# Minibinder replacements against a Pirellulaceae HNH domain-containing protein

The target is an HNH domain-containing protein from Pirellulaceae.

Target sequence: MSEDDVITHLKRLEEKIDIGFAQIIDRIEAIERRRNPTGETRAQLVRTVRDFYRSYNCPCCEEVAILDDRGSPLSIAQYDHWYSKSKSRPTEMWVVCQTCNLKLESDSDFKHRSQTRFASFQVRRDQLMQPLLK

Starting binder: GRALIRGFVFRNKTTGAPRLTLDAVYRDEDGEVVHKDYVYNLSDPEQRAEGEALLARVNPEVFGRLDELIAEVEADIDADLEFDVEVPVSVLQ

A model of the two together, with the target as the first chain:
């Protein structure tokens, strides 16, 4: 085996490794894009709070404003995946205040108590969209 | 094209102010679905003027009742009006 043959083999090996890493990175980015809410999804969640709850308040605590005077999300508005990001579907989200977002992550009793409110949010999200889908 | 519009008149439970919301769905020139929201605080004179102008084009019947509806929702936090209409997209211009 000549020196040129060894170099050629090493270059082919390197290329295969680079392709493998690129494929892994592409899959990670695709998974991440599927789980991060789109602008349309965010707008739908905001619309549910604004129009269904007739309120600017967090649907989880019902006490903290998450929308401004024009009905746009404040910086404290958080788009919460009910399950972990790796397990949640786009339909398994809501928008809540920063305090509730942290408590849903860290306090299992609070999460359990909030389950009915999350379920009600999903029902109203679906109902709010139905006339627009005729 | 045509736009589907869902409208709401209610008293905002957070601020106590009457609100007009028009949620529009239509297809743009490229055929893409567009969602556009028009949100107005009716206690703000500038927002009320903007909202009235659009509402008059979108739903003249509700526009004609707007003062009555505002008084109704200001008197009762649970009062509201919801409507659906289909209008030419040009109405939103």
């Amino acid at each position: 085996m000549s020196e040129d043959d060894v170099i050629t083999h090493l270059k082919r090996l390197e290329e295969k490794i680079d392709i493998g890493f690129a494929q892994i990175i592409d899959r990670i980015e695709a998974i991440e894009r599927r789980r991060n809410p789109t602008g349309e999804t965010r707008a739908q969640l905001v619309r549910t709070v604004r129009d269904f709850y007739r309120s600017y308040n967090c649907p989880c605590c019902e006490e903290v404003a998450i929308l401004d005077d024009r009905g746009s999300p404040l910086s404290i508005a958080q788009y919460d995946h009910w399950y972990s990001k790796s397990k949640s579907r786009p339909t398994e989200m809501w928008v809540v205040c920063q305090t509730c977002n942290l408590k849903l992550e860290s306090d299992s009793d609070f999460k359990h108590r909030s389950q009915t409110r999350f379920a009600s949010f999903q029902v109203r999200r679906d109902q709010l969209m139905q006339p627009l889908l005729k | 094209g045509r736009a589907l519009i869902r409208g709401f008149v209610f008293r905002n439970k957070t601020t106590g102010a009457p609100r007009l919301t028009l949620d529009a769905v239509y297809r743009d020139e490229d055929g893409e679905v567009v969602h556009k929201d028009y949100v107005y605080n009716l206690s703000d004179p500038e927002q009320r003027a903007e909202g009235e102008a659009l509402l008059a084009r979108v739903n003249p019947e509700v526009f004609g009742r707007l003062d009555e509806l505002i008084a109704e929702v200001e008197a009762d936090i649970d009062a509201d009006l919801e409507f659906d209409v289909e209008v030419p997209v040009s109405v939103l211009q």

All structures and outcomes here were computed from models of the binding interface, not measured.

## Trial 1: H35N/D37I/D84L

Carrying H35N/D37I/D84L, the binder was predicted to bind far worse than its parent (the best design so far, here the starting one). On the binder's third strand, H35 had hydrogen bonded to target E40, and D37 had formed salt bridges with target R47 and R50. D84 had no steady contact. The variant could not be placed reliably on the target. Putting isoleucine against arginines was a plausible cause, though no replacement was isolated.

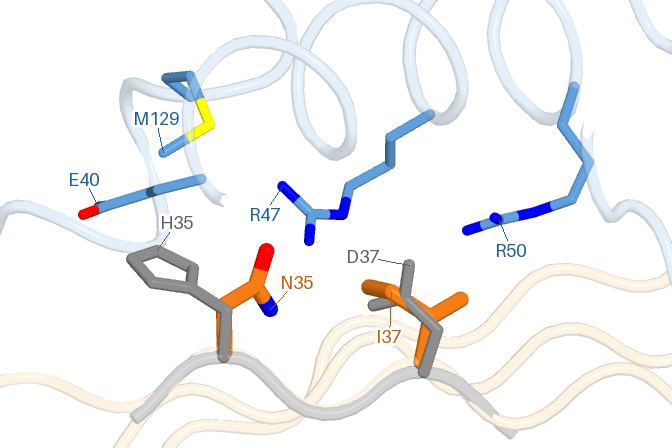
H35N/D37I laid onto the parent's pose near target E40, R47 and R50, with old side chains gray, new ones orange and target residues blue. Here and below, any dashes link polar atoms that lie close in one sampled model; the text goes by what most predictions agree on, which may be fewer bonds.

## Trial 2: D23P

With D23P, predicted recognition of the target deteriorated. D23, on the second strand, had paired with target R47 and R50 while sitting close to the like-charged D51. Proline hardly reached any of them. It also lacks a backbone NH and fits poorly in most strands, so the cost may have come from the backbone more than the missing charge.

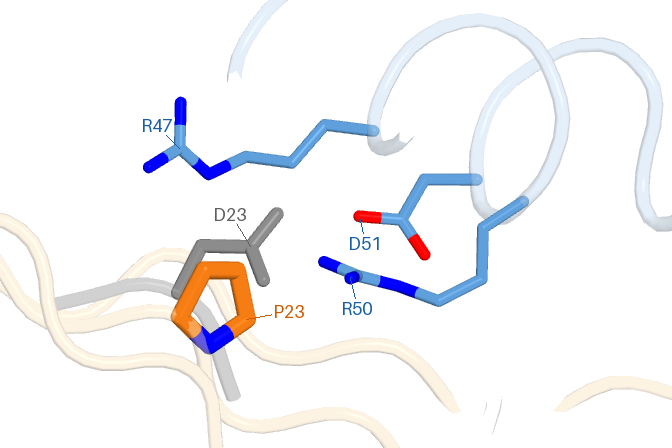
D23P beside target R47, R50 and D51.

## Trial 3: F10S/N12D

F10S/N12D was assessed, and the binder badly underperformed the parent in the prediction. On the first strand, F10 had rested against target R54, and N12 had packed and hydrogen bonded with target Y56. No dependable complex emerged. Serine cannot cover an arginine as a phenyl ring can, and aspartate lacks asparagine's donor group, so either could have contributed.

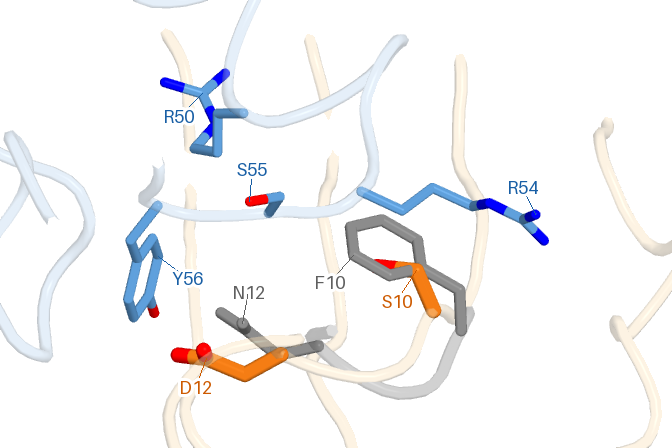
F10S/N12D overlaid on the parent's pose, with target R54, S55 and Y56.

## Trial 4: N12Q/R19A

With N12Q/R19A made, modelled binding was poorer. Binder N12 and R19, on neighbouring strands, had each packed against target Y56 and hydrogen bonded to it. Glutamine kept only the packing, alanine barely reached the ring, and binder T15 lost its contact there too. A generally looser hold on that tyrosine probably explained the decline.

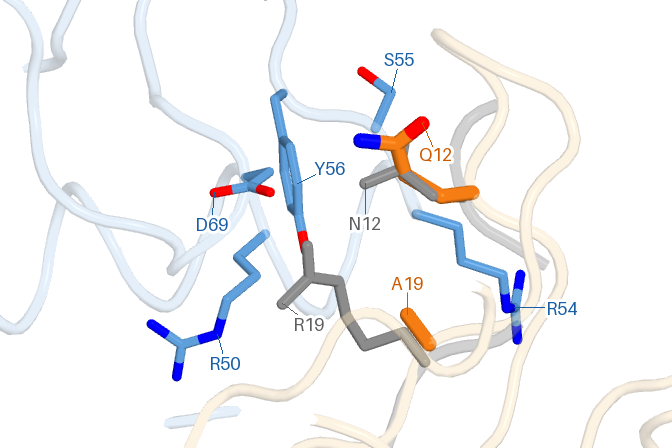
N12Q/R19A around target Y56 and D69.

## Trial 5: T21H/D37E

On this prediction, T21H/D37E made binding much weaker. Binder T21, on the second strand, had packed against target D51, close to where binder D37 met target R47 and R50. The model gave no trustworthy pose. Glutamate kept the negative charge, so its extra length, the bulk of histidine, or both may have crowded this patch.

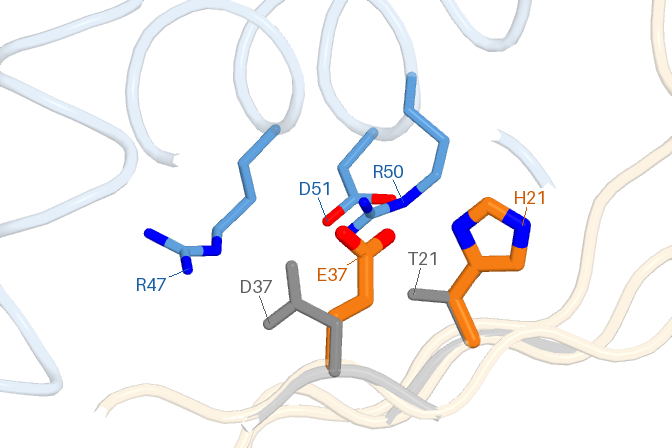
T21H/D37E superposed on the parent's pose, facing target R47, R50 and D51.

## Trial 6: D37S/Q47R/D78E

Carrying D37S/Q47R/D78E, the binder was expected to bind far worse than the parent, and its placement was uncertain. Serine removed the charge facing target R47 and R50. Binder Q47, in the first helix, had hydrogen bonded to target D69 and packed on R70, which an incoming arginine might repel. Binder D78 had bonded to target R54 through its backbone, something glutamate could in principle retain. The effects could not be separated.

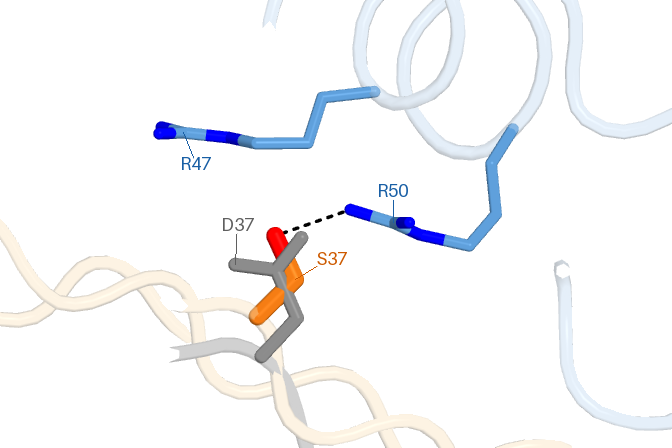
D37S opposite target R47 and R50.

## Trial 7: F8I/Y40I

Predicted recognition deteriorated with F8I/Y40I. On the first strand, F8 had packed against target D51 and L128, whereas isoleucine kept only D51 and offered it no polar partner. Binder position 40 just grazed target R70 before and after. Binder R19 gained a salt bridge to target D69, but packing on target Y56, R47 and E40 thinned. These scattered changes pointed to no single cause.

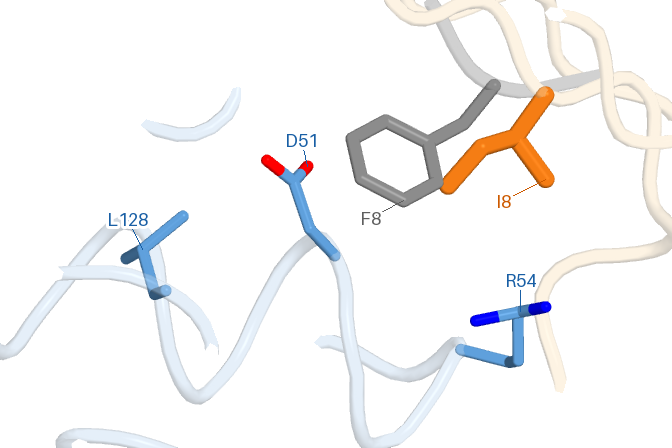
F8I with target D51, R54 and L128.

## Trial 8: R19L

Assessed alone, R19L left the binder far behind the parent in predicted binding. The arginine had lain against target Y56 and hydrogen bonded to it, and with leucine no convincing pose was found. A shorter, branched side chain may have fitted poorly beside the ring, though the contacts could not show whether shape or polarity mattered more.

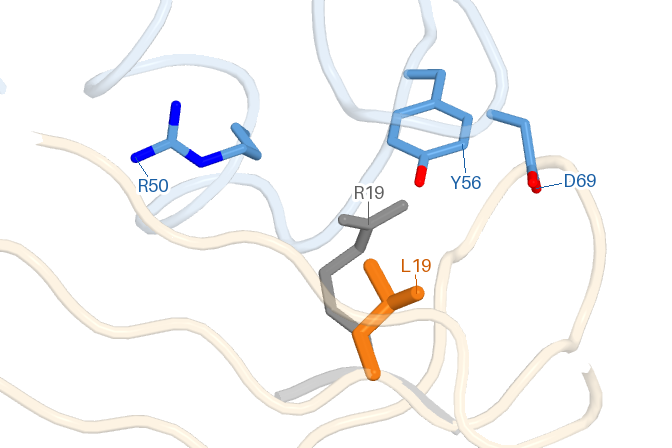
R19L laid onto the parent's pose near target Y56 and D69.

## Trial 9: R6A

With R6A, binding was computed to be much poorer. From the binder's first strand, R6 had reached the backbone of target L128, near the C-terminus, and hydrogen bonded to it. The alanine variant had no reliable pose. A methyl group cannot span that distance, which suggested that this long side chain helped anchor the edge of the interface.

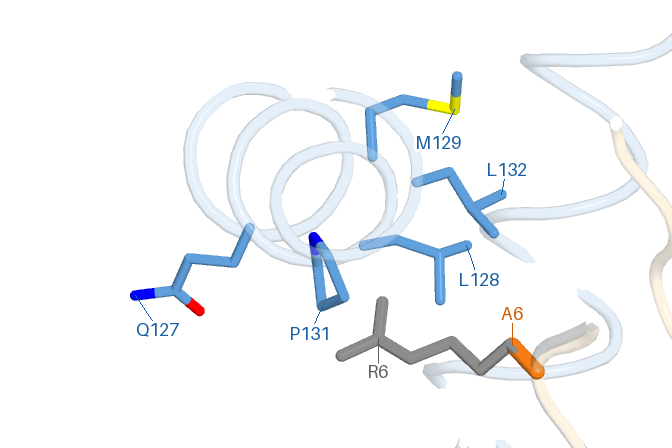
R6A overlaid on the parent's pose beside target L128, M129 and L132.

## Trial 10: R6N

R6N made binding far weaker on this prediction, again without a credible complex. Asparagine can donate hydrogen bonds, but it is neutral and probably too short to reach target L128. Taken with R6A, this implied that polarity alone was not enough and that arginine's length or charge mattered.

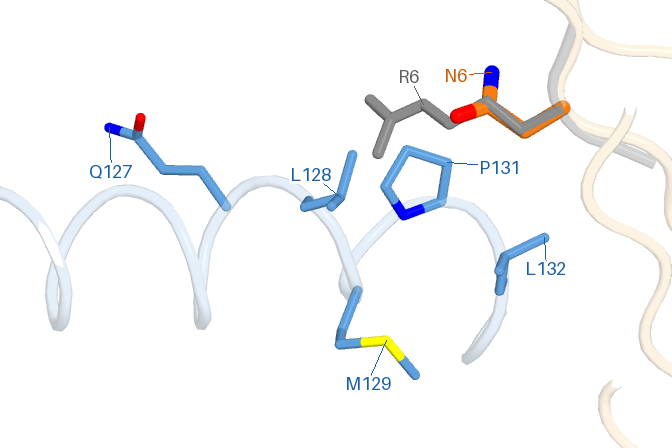
R6N superposed on the parent's pose near target L128, P131 and L132.

## Trial 11: L4E/T14V/Y40H

The binder carrying L4E/T14V/Y40H was predicted to bind much worse than the parent and could not be positioned with confidence. Binder L4 had packed on target L132, a poor neighbour for glutamate. Loop residue T14 had hydrogen bonded to target S55, N57 and the Y56 backbone, and valine mimics its shape without the hydroxyl. Both were plausible causes, while binder Y40 had little target contact to lose.

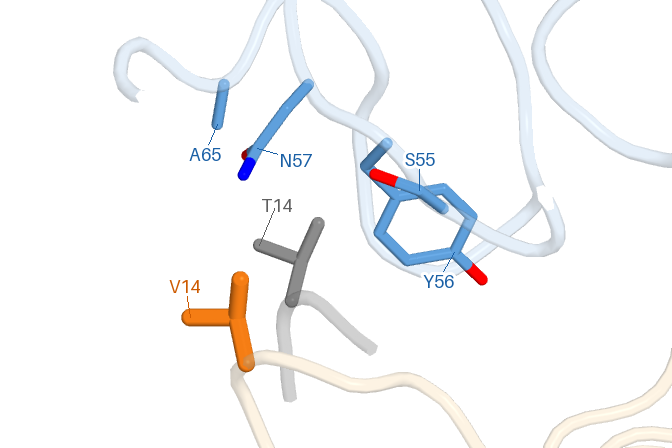
T14V laid onto the parent's pose against target S55, Y56 and N57.

## Trial 12: V25W

Modelled recognition deteriorated sharply with V25W. On the binder's second strand, V25 had only brushed target L132. A larger hydrophobic side chain can sometimes fill such a gap, but tryptophan yielded no dependable pose. The indole may have been too large, or may have disturbed the binder's sheet.

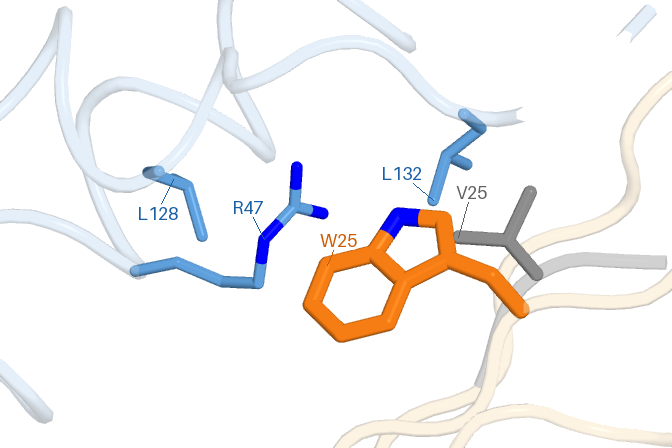
V25W near target R47, L128 and L132.

## Trial 13: L4Q/F10V

When L4Q/F10V was assessed, the binder fell far short of the parent in the model, with no secure placement. Glutamine put a polar group where binder L4 had met target L132, and valine removed the ring that had lain against target R54. Either loss of packing could have been responsible.

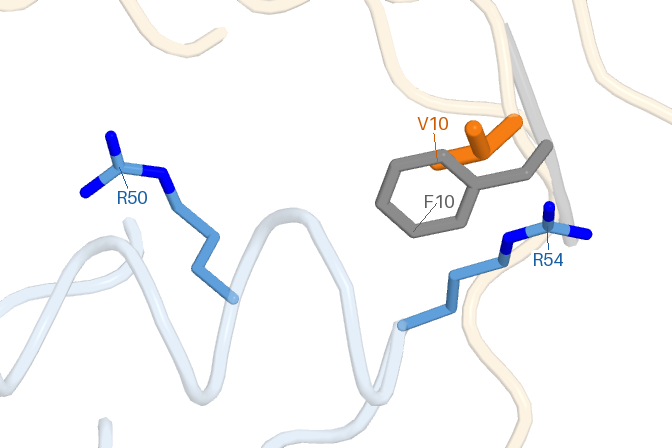
F10V beside target R50 and R54.

## Trial 14: F10Y/D37K/D78N

With F10Y/D37K/D78N, expected binding was far poorer, and the pose was unresolved. Tyrosine retained a ring for target R54, and asparagine could in principle keep the backbone bond that binder D78 had made to it. Lysine, however, reversed the charge facing target R47 and R50. Repulsion there was the likeliest explanation, although it was not tested alone.

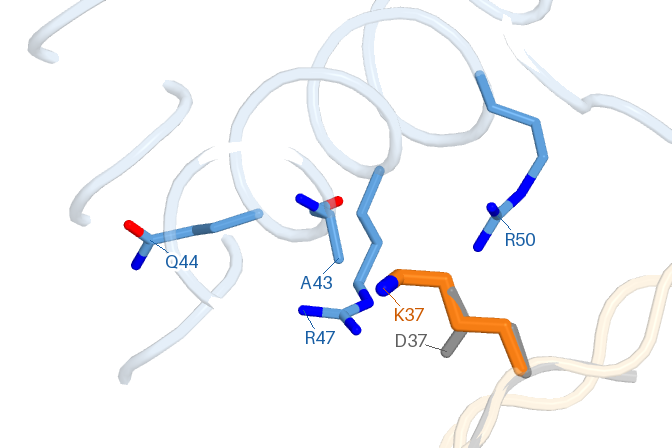
D37K overlaid on the parent's pose, facing target R47 and R50.

## Trial 15: F10I/K13I

By this prediction, F10I/K13I weakened binding greatly, leaving no reliable complex. Both binder positions had packed on target R54, and loop residue K13 had also made a backbone-to-backbone hydrogen bond with it. Removing lysine's like charge might have helped, but any benefit was outweighed, perhaps by loss of the phenyl ring or by a β-branched residue reshaping the loop.

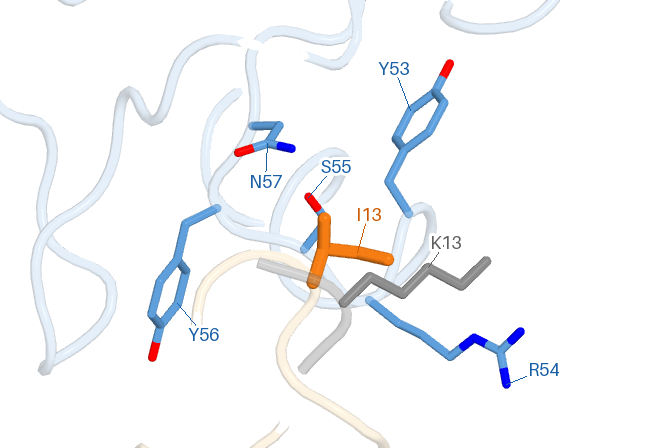
K13I superposed on the parent's pose along target R54, S55 and Y56.

## Trial 16: F8Q/D23V

Carrying F8Q/D23V, the binder was predicted to bind better than the parent. Q8 gave up packing on target L128 but stayed against D51 and hydrogen bonded to its backbone. V23 kept packing on target R47, shedding both the salt bridges and the like charge near D51. Elsewhere, binder R19 paired with target D69, and binder D80 lost its salt bridge to target R54.

A better match around target D51 may have driven the gain, and valine suits a strand as proline does not. Neither replacement was isolated, and both went forward in the new parent.

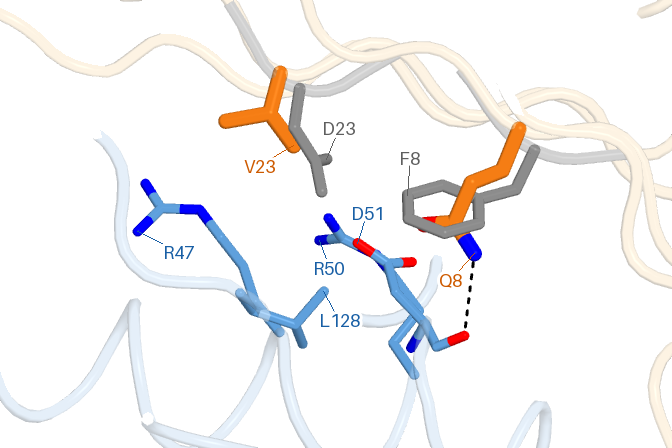
F8Q/D23V with target R47, R50, D51 and L128.

## Trial 17: T15D

With T15D added, predicted recognition improved. In the binder's loop, threonine had packed on target Y56, while aspartate sat near the like-charged target D69, so the local contacts did not explain the gain. Small shifts elsewhere may have: binder V23 reached target L132, binder Q47 hydrogen bonded to target R70, and binder D80 regained its salt bridge to target R54, although other R54 contacts lapsed. T15D was kept.

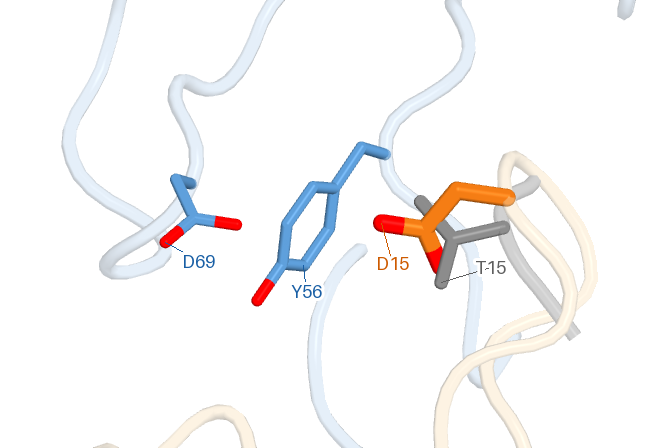
T15D near target Y56 and D69.

## Trial 18: V39W

V39W was assessed next, and the binder underperformed the parent in the prediction. On the third strand, tryptophan packed against the same target residues as valine, R50 and R70. Binder D78 and A79 gained backbone bonds to target R54, but binder T14 lost some of its hold on target N57. The bulk may have nudged the binder without winning a new partner, and valine stayed.

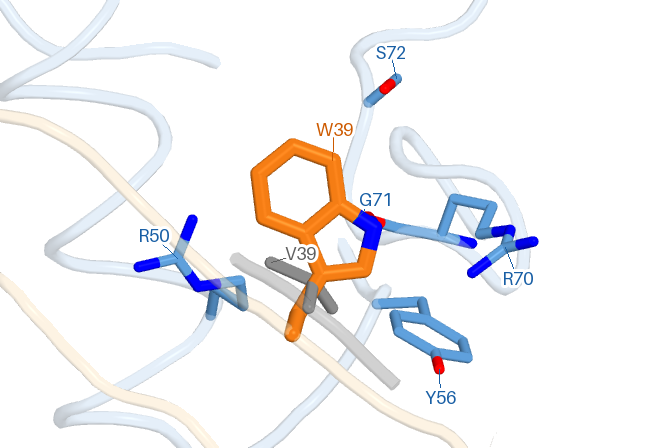
V39W among target R50, Y56 and R70.

## Trial 19: R19M/H35E/Q47H

With R19M/H35E/Q47H made, computed binding was better. Binder E35 traded histidine's bond to target E40 for a hydrogen bond to Q44 and a salt bridge with R47, a natural fit for an acid. Binder H47 kept the packing and hydrogen bond with target R70 but let go of D69.

M19 barely contacted target Y56 or D69, while binder D15 now hydrogen bonded to Y56. That substitute bond, or methionine's flexibility, may explain why losing arginine was tolerated here, unlike in trials 4 and 8. The replacements were kept together, with no separate credit possible.

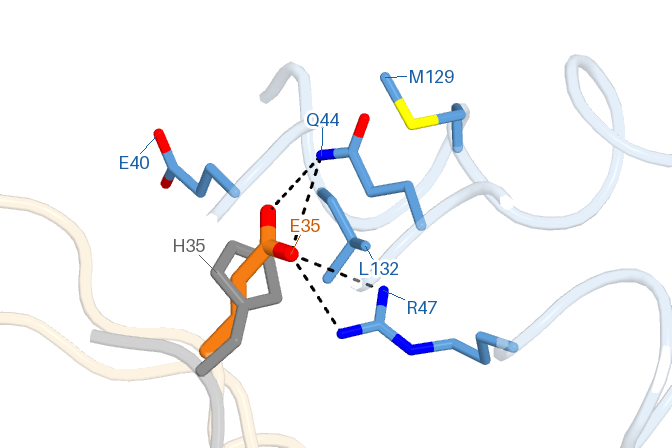
H35E with target E40, Q44 and R47.

## The best design and what this target wants

The trial 19 design, F8Q/T15D/R19M/D23V/H35E/Q47H relative to the start, was the best overall. Its modelled interface was confident, and its predicted binding was far better than the starting binder's.

Final binder: GRALIRGQVFRNKTDGAPMLTLVAVYRDEDGEVVEKDYVYNLSDPEHRAEGEALLARVNPEVFGRLDELIAEVEADIDADLEFDVEVPVSVLQ

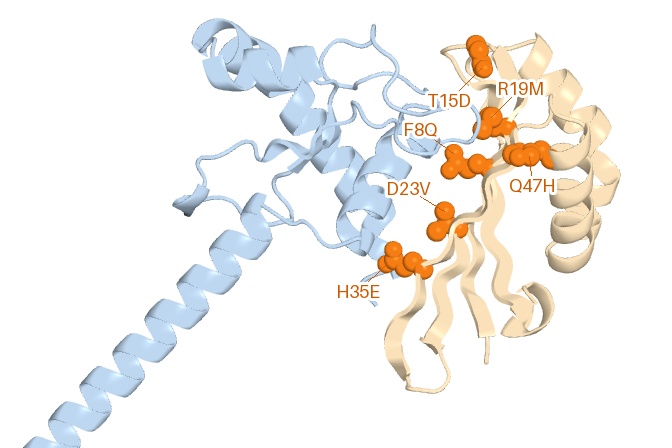
The final complex, with the target pale blue, the binder pale orange and side chains that differ from the start as orange spheres.

The predictions favored acids facing the target's arginines: binder D37 for R47 and R50, E35 for R47, and D80 for R54. Every variant that replaced D37 or F10 fared far worse, though always alongside other replacements, so aspartate and phenylalanine remained the safest choices. Near target D51, neutral residues were favored, with binder Q8 and T21 hydrogen bonding and V23 packing on nearby R47.

Target residues 54 to 57 were held by the binder's K13 backbone, the packing of N12, and the small polar side chains of T14 and D15. At the edges, the models favored a long arginine at binder position 6 against target L128, histidine at 47 against target R70, and compact valines at 25 and 39.

The predictions argued against shortening binder R6, proline at 23, tryptophan at 25 or 39, and probably a positive charge at 37. Arginine at 19 was successfully replaced only by methionine, in a design where binder D15 bonded to target Y56.